Researcher: The target is a tetrapyrrole methylase domain-containing protein from Acidiplasma, possibly a single domain of it: MNELYVVGLGPGDPDLITVKGYKMLMDADLIYYPYTSFKYAENILIALGIDKKKMQPLEFPIRSLDLLKKIRENACRIKNSLEFYDSVVYAVEGDPMLYSTFLDLYRYLDCKVRFIPGISSINAAAAIFGIPMAEKDEIFTIIPAVNDYEYMKKMIMGTKNGAIIKAIGAKDVLKKLLDDEHLKKYYIMENVSLKSQKIYNNINDIDSYMALVILK

The starting design is a 69-residue minibinder: SNFSDAEIIEMAVLAVEHSPGSEQIQRVLRRIIAKAKNPRIKAILEEILKAVGAGDEAKVQRLLKRLRQ

The two are predicted to dock like this:
Amino acid sequence: MNELYVVGLGPGDPDLITVKGYKMLMDADLIYYPYTSFKYAENILIALGIDKKKMQPLEFPIRSLDLLKKIRENACRIKNSLEFYDSVVYAVEGDPMLYSTFLDLYRYLDCKVRFIPGISSINAAAAIFGIPMAEKDEIFTIIPAVNDYEYMKKMIMGTKNGAIIKAIGAKDVLKKLLDDEHLKKYYIMENVSLKSQKIYNNINDIDSYMALVILK
Amino acid sequence: SNFSDAEIIEMAVLAVEHSPGSEQIQRVLRRIIAKAKNPRIKAILEEILKAVGAGDEAKVQRLLKRLRQ
Repeated sequence: MNELYVVGLGPGDPDLITVKGYKMLMDADLIYYPYTSFKYAENILIALGIDKKKMQPLEFPIRSLDLLKKIRENACRIKNSLEFYDSVVYAVEGDPMLYSTFLDLYRYLDCKVRFIPGISSINAAAAIFGIPMAEKDEIFTIIPAVNDYEYMKKMIMGTKNGAIIKAIGAKDVLKKLLDDEHLKKYYIMENVSLKSQKIYNNINDIDSYMALVILK
Repeated sequence: SNFSDAEIIEMAVLAVEHSPGSEQIQRVLRRIIAKAKNPRIKAILEEILKAVGAGDEAKVQRLLKRLRQ
């Protein structure tokens, strides 16, 4: 039984894939990836010149009551294909070990899995802004946004350097804390390293799930 | 290592529809056939393997339809 390789695709720009990740994708017999309305994984694979016949989209219907059943079915399909294919890859946007939807699938895979890291959108955004994430003894904190004023105030005040991910989910709270109360200096990037990349000056301008806030 | 009929059918459809080129399809189908226990499914899969090798795409599609039933 072959091992499953999970390849981080990076933040969106196909040129930001790792050399090892790229070679693994080109040599694969079958490539699974999460199908989403935004098609981030699919579009990166196409831009890399991956043969579409190798590409197998998997659905994860987050709004369905059957989500867990679908995750288990997808895991079973991947495991079964390892019996018949010599090289099977699962491709995921960013890095597979950092807030990826692959981790929910991983709990139901009872096969050997190897991970190829990818550049996260957080690393890419900091690089594009030219802002160090952390230096020397500094702590860097990744904060998933929550629509809770007191919680987010505590997290932001306790953070010297950080990134807020999923910022759209707490847009009004973040506007109060960052624009009205000026708790920290911040930088906003949406669709990091994609052609649709946007830089915003105000929290109210955030309009997608792919918005990221760097805190300094 | 035991595969249900549904799992065998799923892997066969995957092989035919999502493998690059006839040689890959045939290699994967041979492995699937080796694991198939249901004689009717195994016989249909062997016909698909022959049709793929002969380049008869219309026959492959008809056989896949029979397999899914």

How does it sit?

Modeller: Every structure and outcome here is computed, and none is measured. The binder's first two helices gather around target Phe84 and Tyr85. Binder Phe3, Met11, Arg31, Ile32 and Lys35 lie against the phenylalanine, while Leu14 and Val28 meet the tyrosine. Binder Glu10, Arg31 and Lys35 form salt bridges with target Arg77, Asp86 and Glu83, respectively. Between the helices, binder His18 and Ser19 hydrogen-bond to target Gln56 and Tyr85. Each variant is compared with the parent sequence, meaning the best design so far.

Researcher: What happens with H18N in the loop and I32M in helix 2?

Modeller: The variant ranks worse. Binder Asn18 keeps histidine's hydrogen bond to target Gln56 and trades its packing there for a bond to the target's Met55 backbone. Met32 touches target Phe84 as isoleucine does, while binder Glu10 loses its packing against target Arg77. Either swap could be responsible.

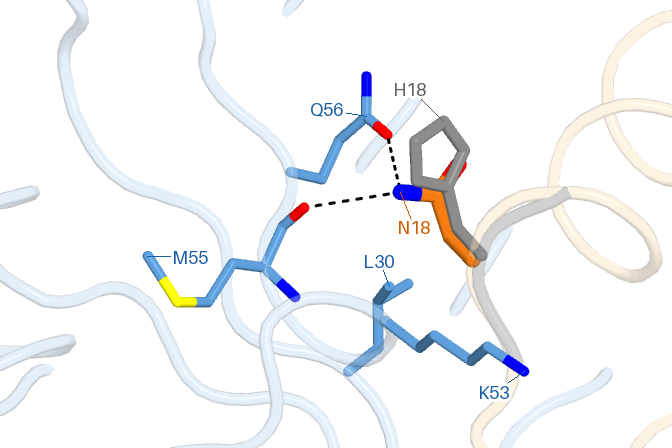
H18N near target Leu30, Lys53, Met55 and Gln56, with the old side chain gray, the new one orange and target residues blue. Dashes in these pictures mark polar contacts in a single prediction; only those that persist from model to model count as bonds in the text.

Researcher: And S19L with V28D?

Modeller: It scores far below the parent sequence, with no reliable placement on the target. Both original residues contact target Tyr85. Leucine cannot supply serine's side-chain hydrogen bond, and aspartate puts a charge where valine offers nonpolar packing, so both are plausible causes.

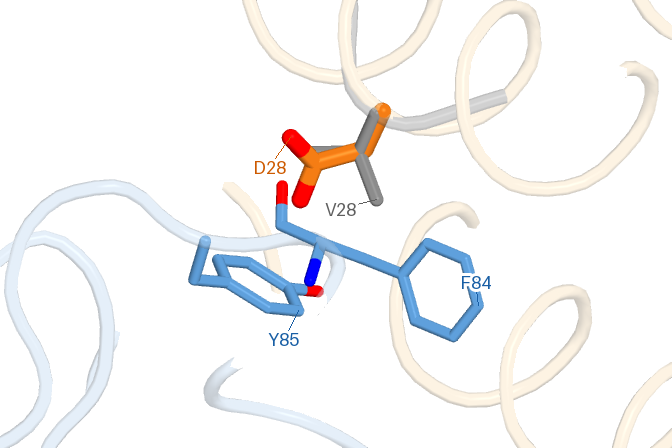
V28D overlaid on the parent's pose, beside target Phe84 and Tyr85.

Researcher: How about F3W, E10H, L14R and R31Y?

Modeller: These are expected to hurt greatly, and the binding mode becomes uncertain. The binder gives up the side chains that pair with target Arg77 and Asp86, enlarges Phe3 and puts a charge at Leu14's largely hydrophobic site. Their separate costs are unknown.

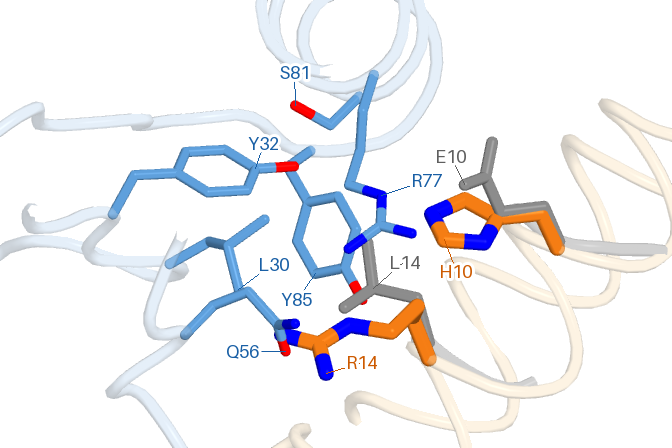
L14R and E10H overlaid on the parent's pose, near target Leu30, Gln56, Arg77 and Tyr85.

Researcher: What does R31L do alone?

Modeller: Predicted affinity decreases sharply, and no dependable complex emerges. Binder Arg31 rests against target Phe84, hydrogen-bonds to its backbone and pairs with target Asp86. Leucine could offer only packing, which suggests the polar contacts matter.

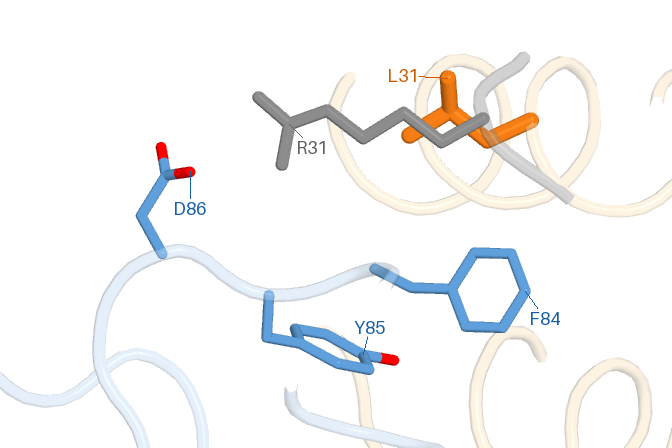
R31L beside target Phe84, Tyr85 and Asp86.

Researcher: What about A15W and V28Y, one in each helix?

Modeller: The pair ranks far worse and cannot be placed with confidence. Binder Ala15 only grazes target Tyr85, and Val28 sits against it. There may be too little room for two large rings.

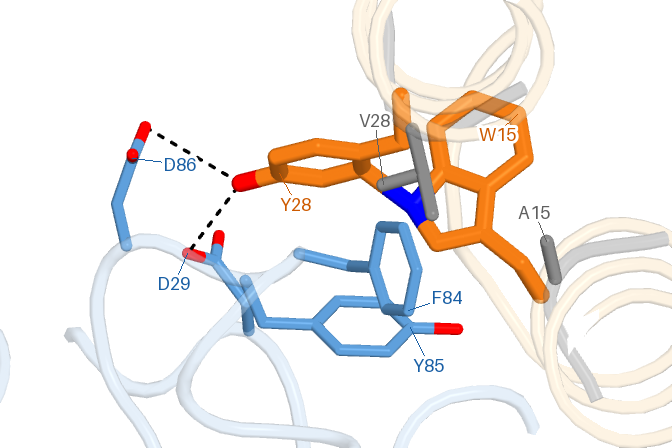
V28Y and A15W near target Asp29, Phe84, Tyr85 and Asp86.

Researcher: And L14W, A15Y, V28W and I32L?

Modeller: They are predicted to be very damaging, leaving the docking unresolved. Three aliphatic side chains around target Tyr85 become bulky aromatics, and the one at binder position 32 changes shape beside target Phe84. Crowding is a plausible explanation.

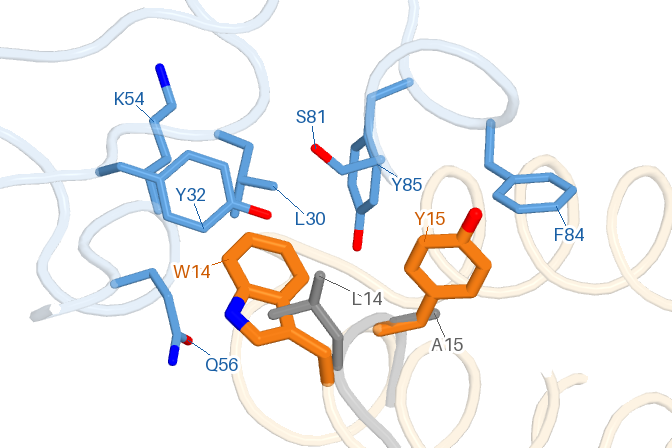
L14W and A15Y overlaid on the parent's pose, near target Leu30, Gln56, Phe84 and Tyr85.

Researcher: What does H18N do alone?

Modeller: It scores above the parent sequence and takes its place. Asn18 again bonds to both target Gln56 and the Met55 backbone, where histidine reaches only Gln56. Binder Ser19 also gains a backbone-to-backbone hydrogen bond with target Lys53. The compact amide seems to suit this stretch of target backbone, and the earlier loss with H18N now points to I32M.

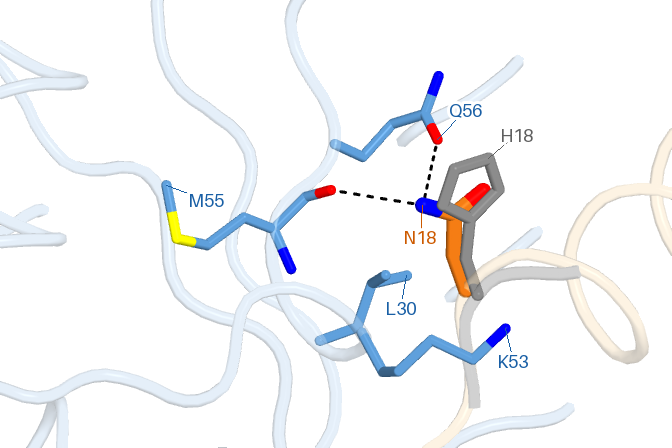
H18N beside target Leu30, Lys53, Met55 and Gln56.

Researcher: How do E10D, M11Q, L14Y and I32E fare?

Modeller: The variant ranks far worse, without a trustworthy bound arrangement. Three hydrophobic contacts around target Phe84 and Tyr85 become more polar. Glutamate against that phenylalanine could be costly, but no swap is isolated.

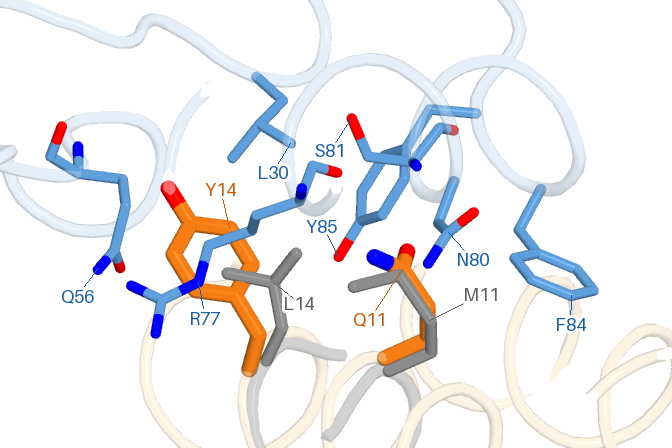
L14Y and M11Q overlaid on the parent's pose, near target Leu30, Asn80, Ser81, Phe84 and Tyr85.

Researcher: And E10I, L14R, A15D and R31M?

Modeller: Predicted affinity decreases steeply, and the binder's position is unclear. The swaps remove charged partners of target Arg77 and Asp86 while adding charges near target Tyr85. Both changes may contribute.

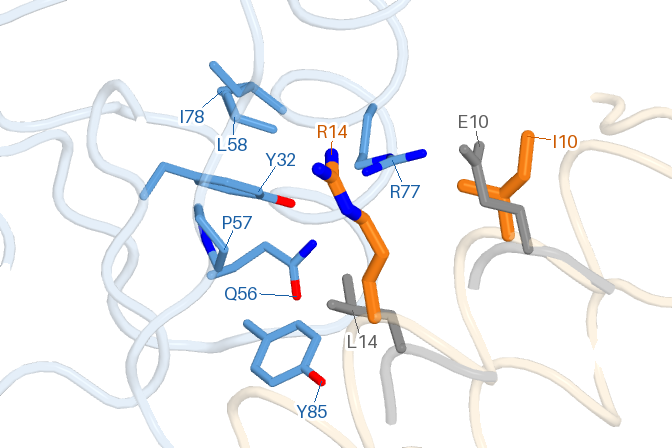
L14R and E10I overlaid on the parent's pose, near target Tyr32, Gln56, Arg77 and Tyr85.

Researcher: What about E10D in helix 1 with R27K in helix 2?

Modeller: Together they are expected to help, and both carry forward. Binder Asp10 retains the salt bridge to target Arg77, and Lys27 retains the one to target Asp86. Both side chains are shorter with the same charge, and the unchanged pairings don't explain the gain.

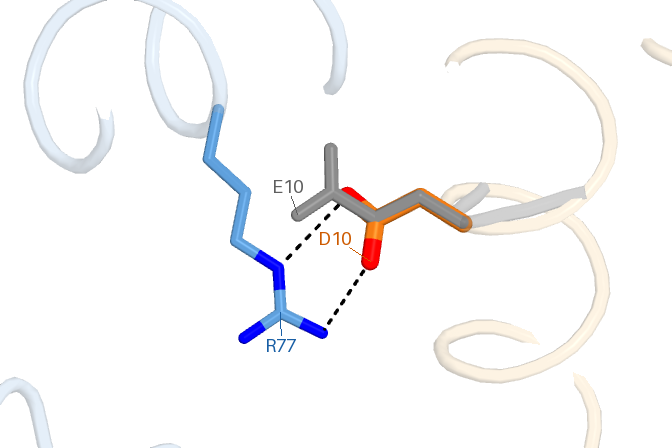
E10D beside target Arg77.

Researcher: What of the loop swaps F3P, S4T, N18S and S19A?

Modeller: This variant scores below the parent sequence. Pro3 only brushes target Glu83 and Phe84, where phenylalanine packs, and binder position 4 has no steady contact either way. Ser18 bonds to target Tyr85 instead of Met55 and Gln56, while Ala19 loses serine's bonds to target Lys53 and Tyr85. Binder Ala15 gains a backbone bond to that tyrosine, but binder Glu7, Leu14 and Pro20 each lose a contact. The losses apparently outweigh the gains.

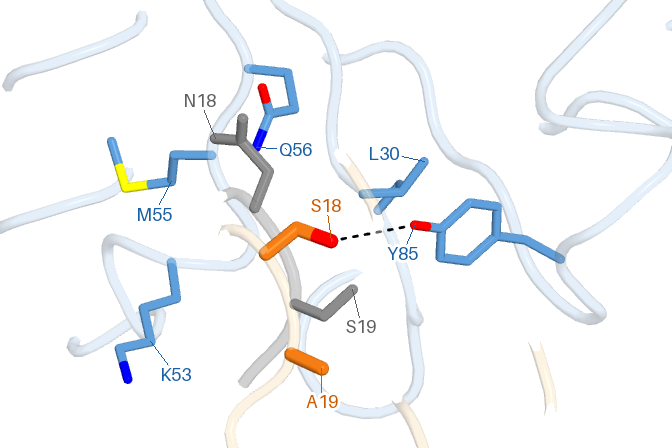
N18S and S19A near target Lys53, Met55, Gln56 and Tyr85.

Researcher: And I32L alone?

Modeller: It ranks worse. Leucine still meets target Phe84, and binder Val28 gains contact with it too, so the contacts give no clear reason. Since methionine also seems unfavorable here, isoleucine's particular shape may fit best.

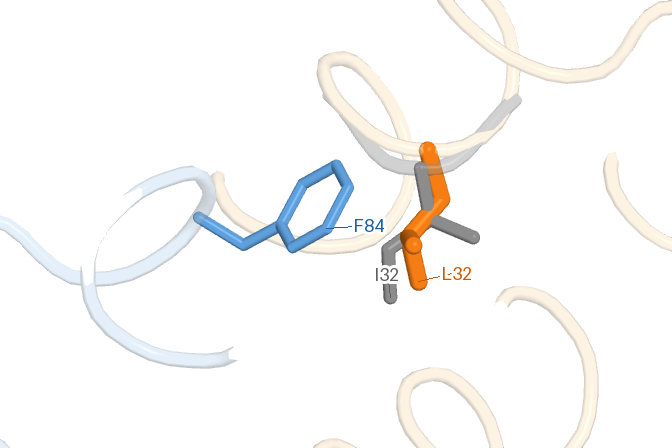
I32L beside target Phe84.

Researcher: How about M11T with R31I?

Modeller: They are expected to hurt badly, and no convincing pose remains. Threonine has less reach than methionine toward target Asn80, Ser81 and Phe84. Isoleucine cannot make Arg31's polar contacts, and the R31L result suggests that loss could be enough.

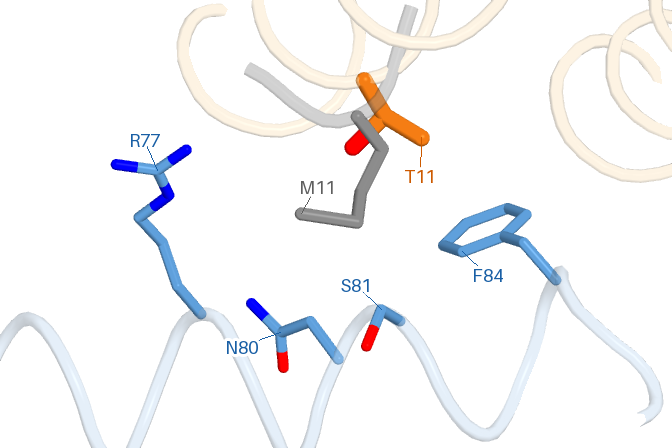
M11T near target Arg77, Asn80, Ser81 and Phe84.

Researcher: What happens with M11Q, L14I, P20K and Q24L?

Modeller: Predicted affinity increases, and all four join the parent sequence. Gln11 keeps methionine's packing and adds hydrogen bonds to target Ser81 and the backbone of target Arg77 and Ser81. Ile14 still touches target Leu30 and Tyr85 but meets Arg77 instead of Gln56. Lys20 exchanges proline's contact with target Lys54 for a salt bridge to target Asp51. Leu24 rests against target Asp29, which glutamine only skims.

Elsewhere, binder Val16 gains a backbone bond to target Lys53, binder Val28 reaches target Phe84, and binder Glu7 loses its bond to target Asn80. Adding polar partners while preserving packing may explain the gain, though the credit belongs to the group.

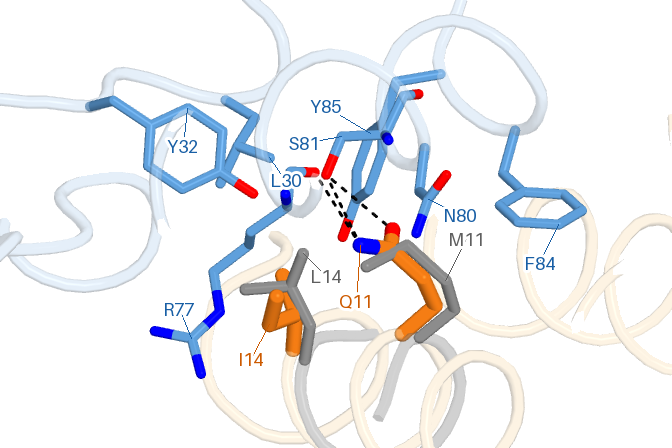
M11Q and L14I near target Leu30, Arg77, Asn80, Ser81, Phe84 and Tyr85.

Researcher: And N18I?

Modeller: It is predicted to be strongly damaging. Isoleucine lies against target Leu30 and Tyr85 but lacks the amide that bonds to target Met55 and Gln56. Binder Gln11 also loses its bonds to target Ser81, and Ile14 its contact with target Tyr85. New packing, including binder Lys35 against target Glu83, appears to be poor compensation.

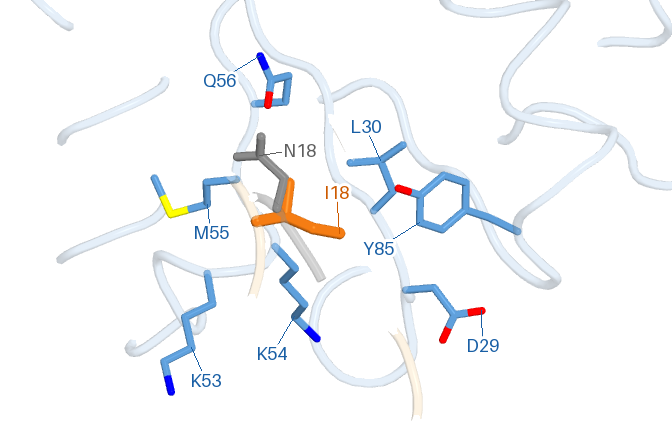
N18I near target Leu30, Met55, Gln56 and Tyr85.

Researcher: What does I14R do?

Modeller: It scores far below the parent sequence. Arg14 gives up isoleucine's contacts with target Leu30 and Tyr85 and lies against the positively charged target Arg77. Binder Asp10 and Gln11 lose their bonds to that arginine, and Gln11 its packing against target Asn80. Charge repulsion and lost hydrophobic contact are likely causes.

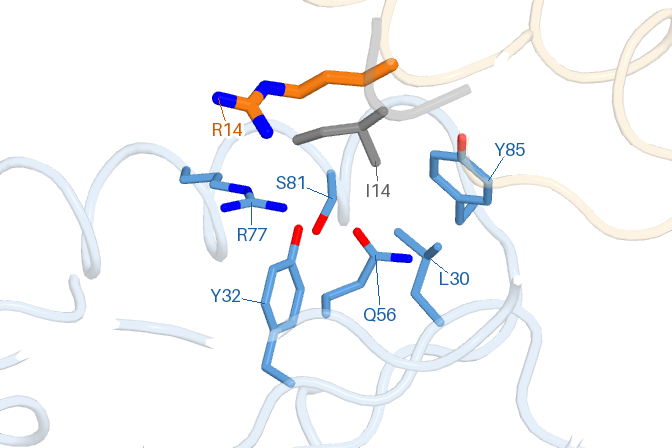
I14R near target Leu30, Tyr32, Arg77 and Tyr85.

Researcher: Which design is best overall?

Modeller: The one carrying E10D, M11Q, L14I, H18N, P20K, Q24L and R27K. It ranks far better than the start, with a confidently predicted interface: SNFSDAEIIDQAVIAVENSKGSELIQKVLRRIIAKAKNPRIKAILEEILKAVGAGDEAKVQRLLKRLRQ

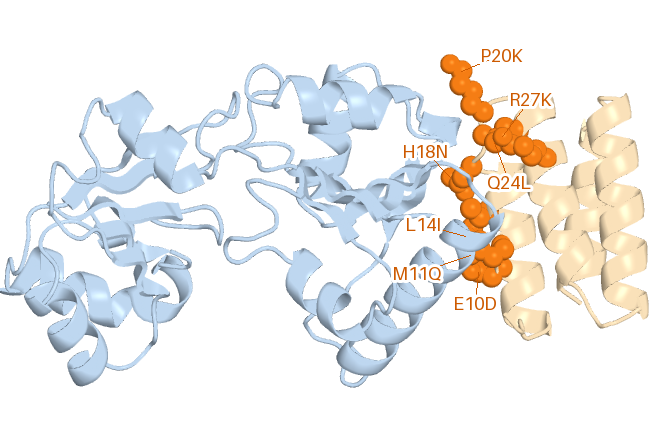
The final complex, with the target pale blue, the binder pale orange and side chains that differ from the start as orange spheres.

Researcher: What does this target want from a binder?

Modeller: The predictions favor close packing around target Phe84 and Tyr85, supplied by binder Phe3 and the modestly sized Ile14, Val28 and Ile32. Single swaps support isoleucine over leucine at 32, asparagine at 18 for bonding to target Met55 and Gln56, and arginine at 31 for engaging target Phe84 and Asp86.

Binder Gln11, which both packs and hydrogen-bonds, is favored in combination with other swaps. So are Leu24, an acidic residue at 10 facing target Arg77, and lysines at 20 and 27 facing target Asp51 and Asp86.

The predictions disfavor a positive charge at binder position 14 and hydrophobic replacements at 18 or 31. On evidence from combined swaps only, they also disfavor large aromatics at 14, 15 and 28, and acidic residues at 15, 28 and 32.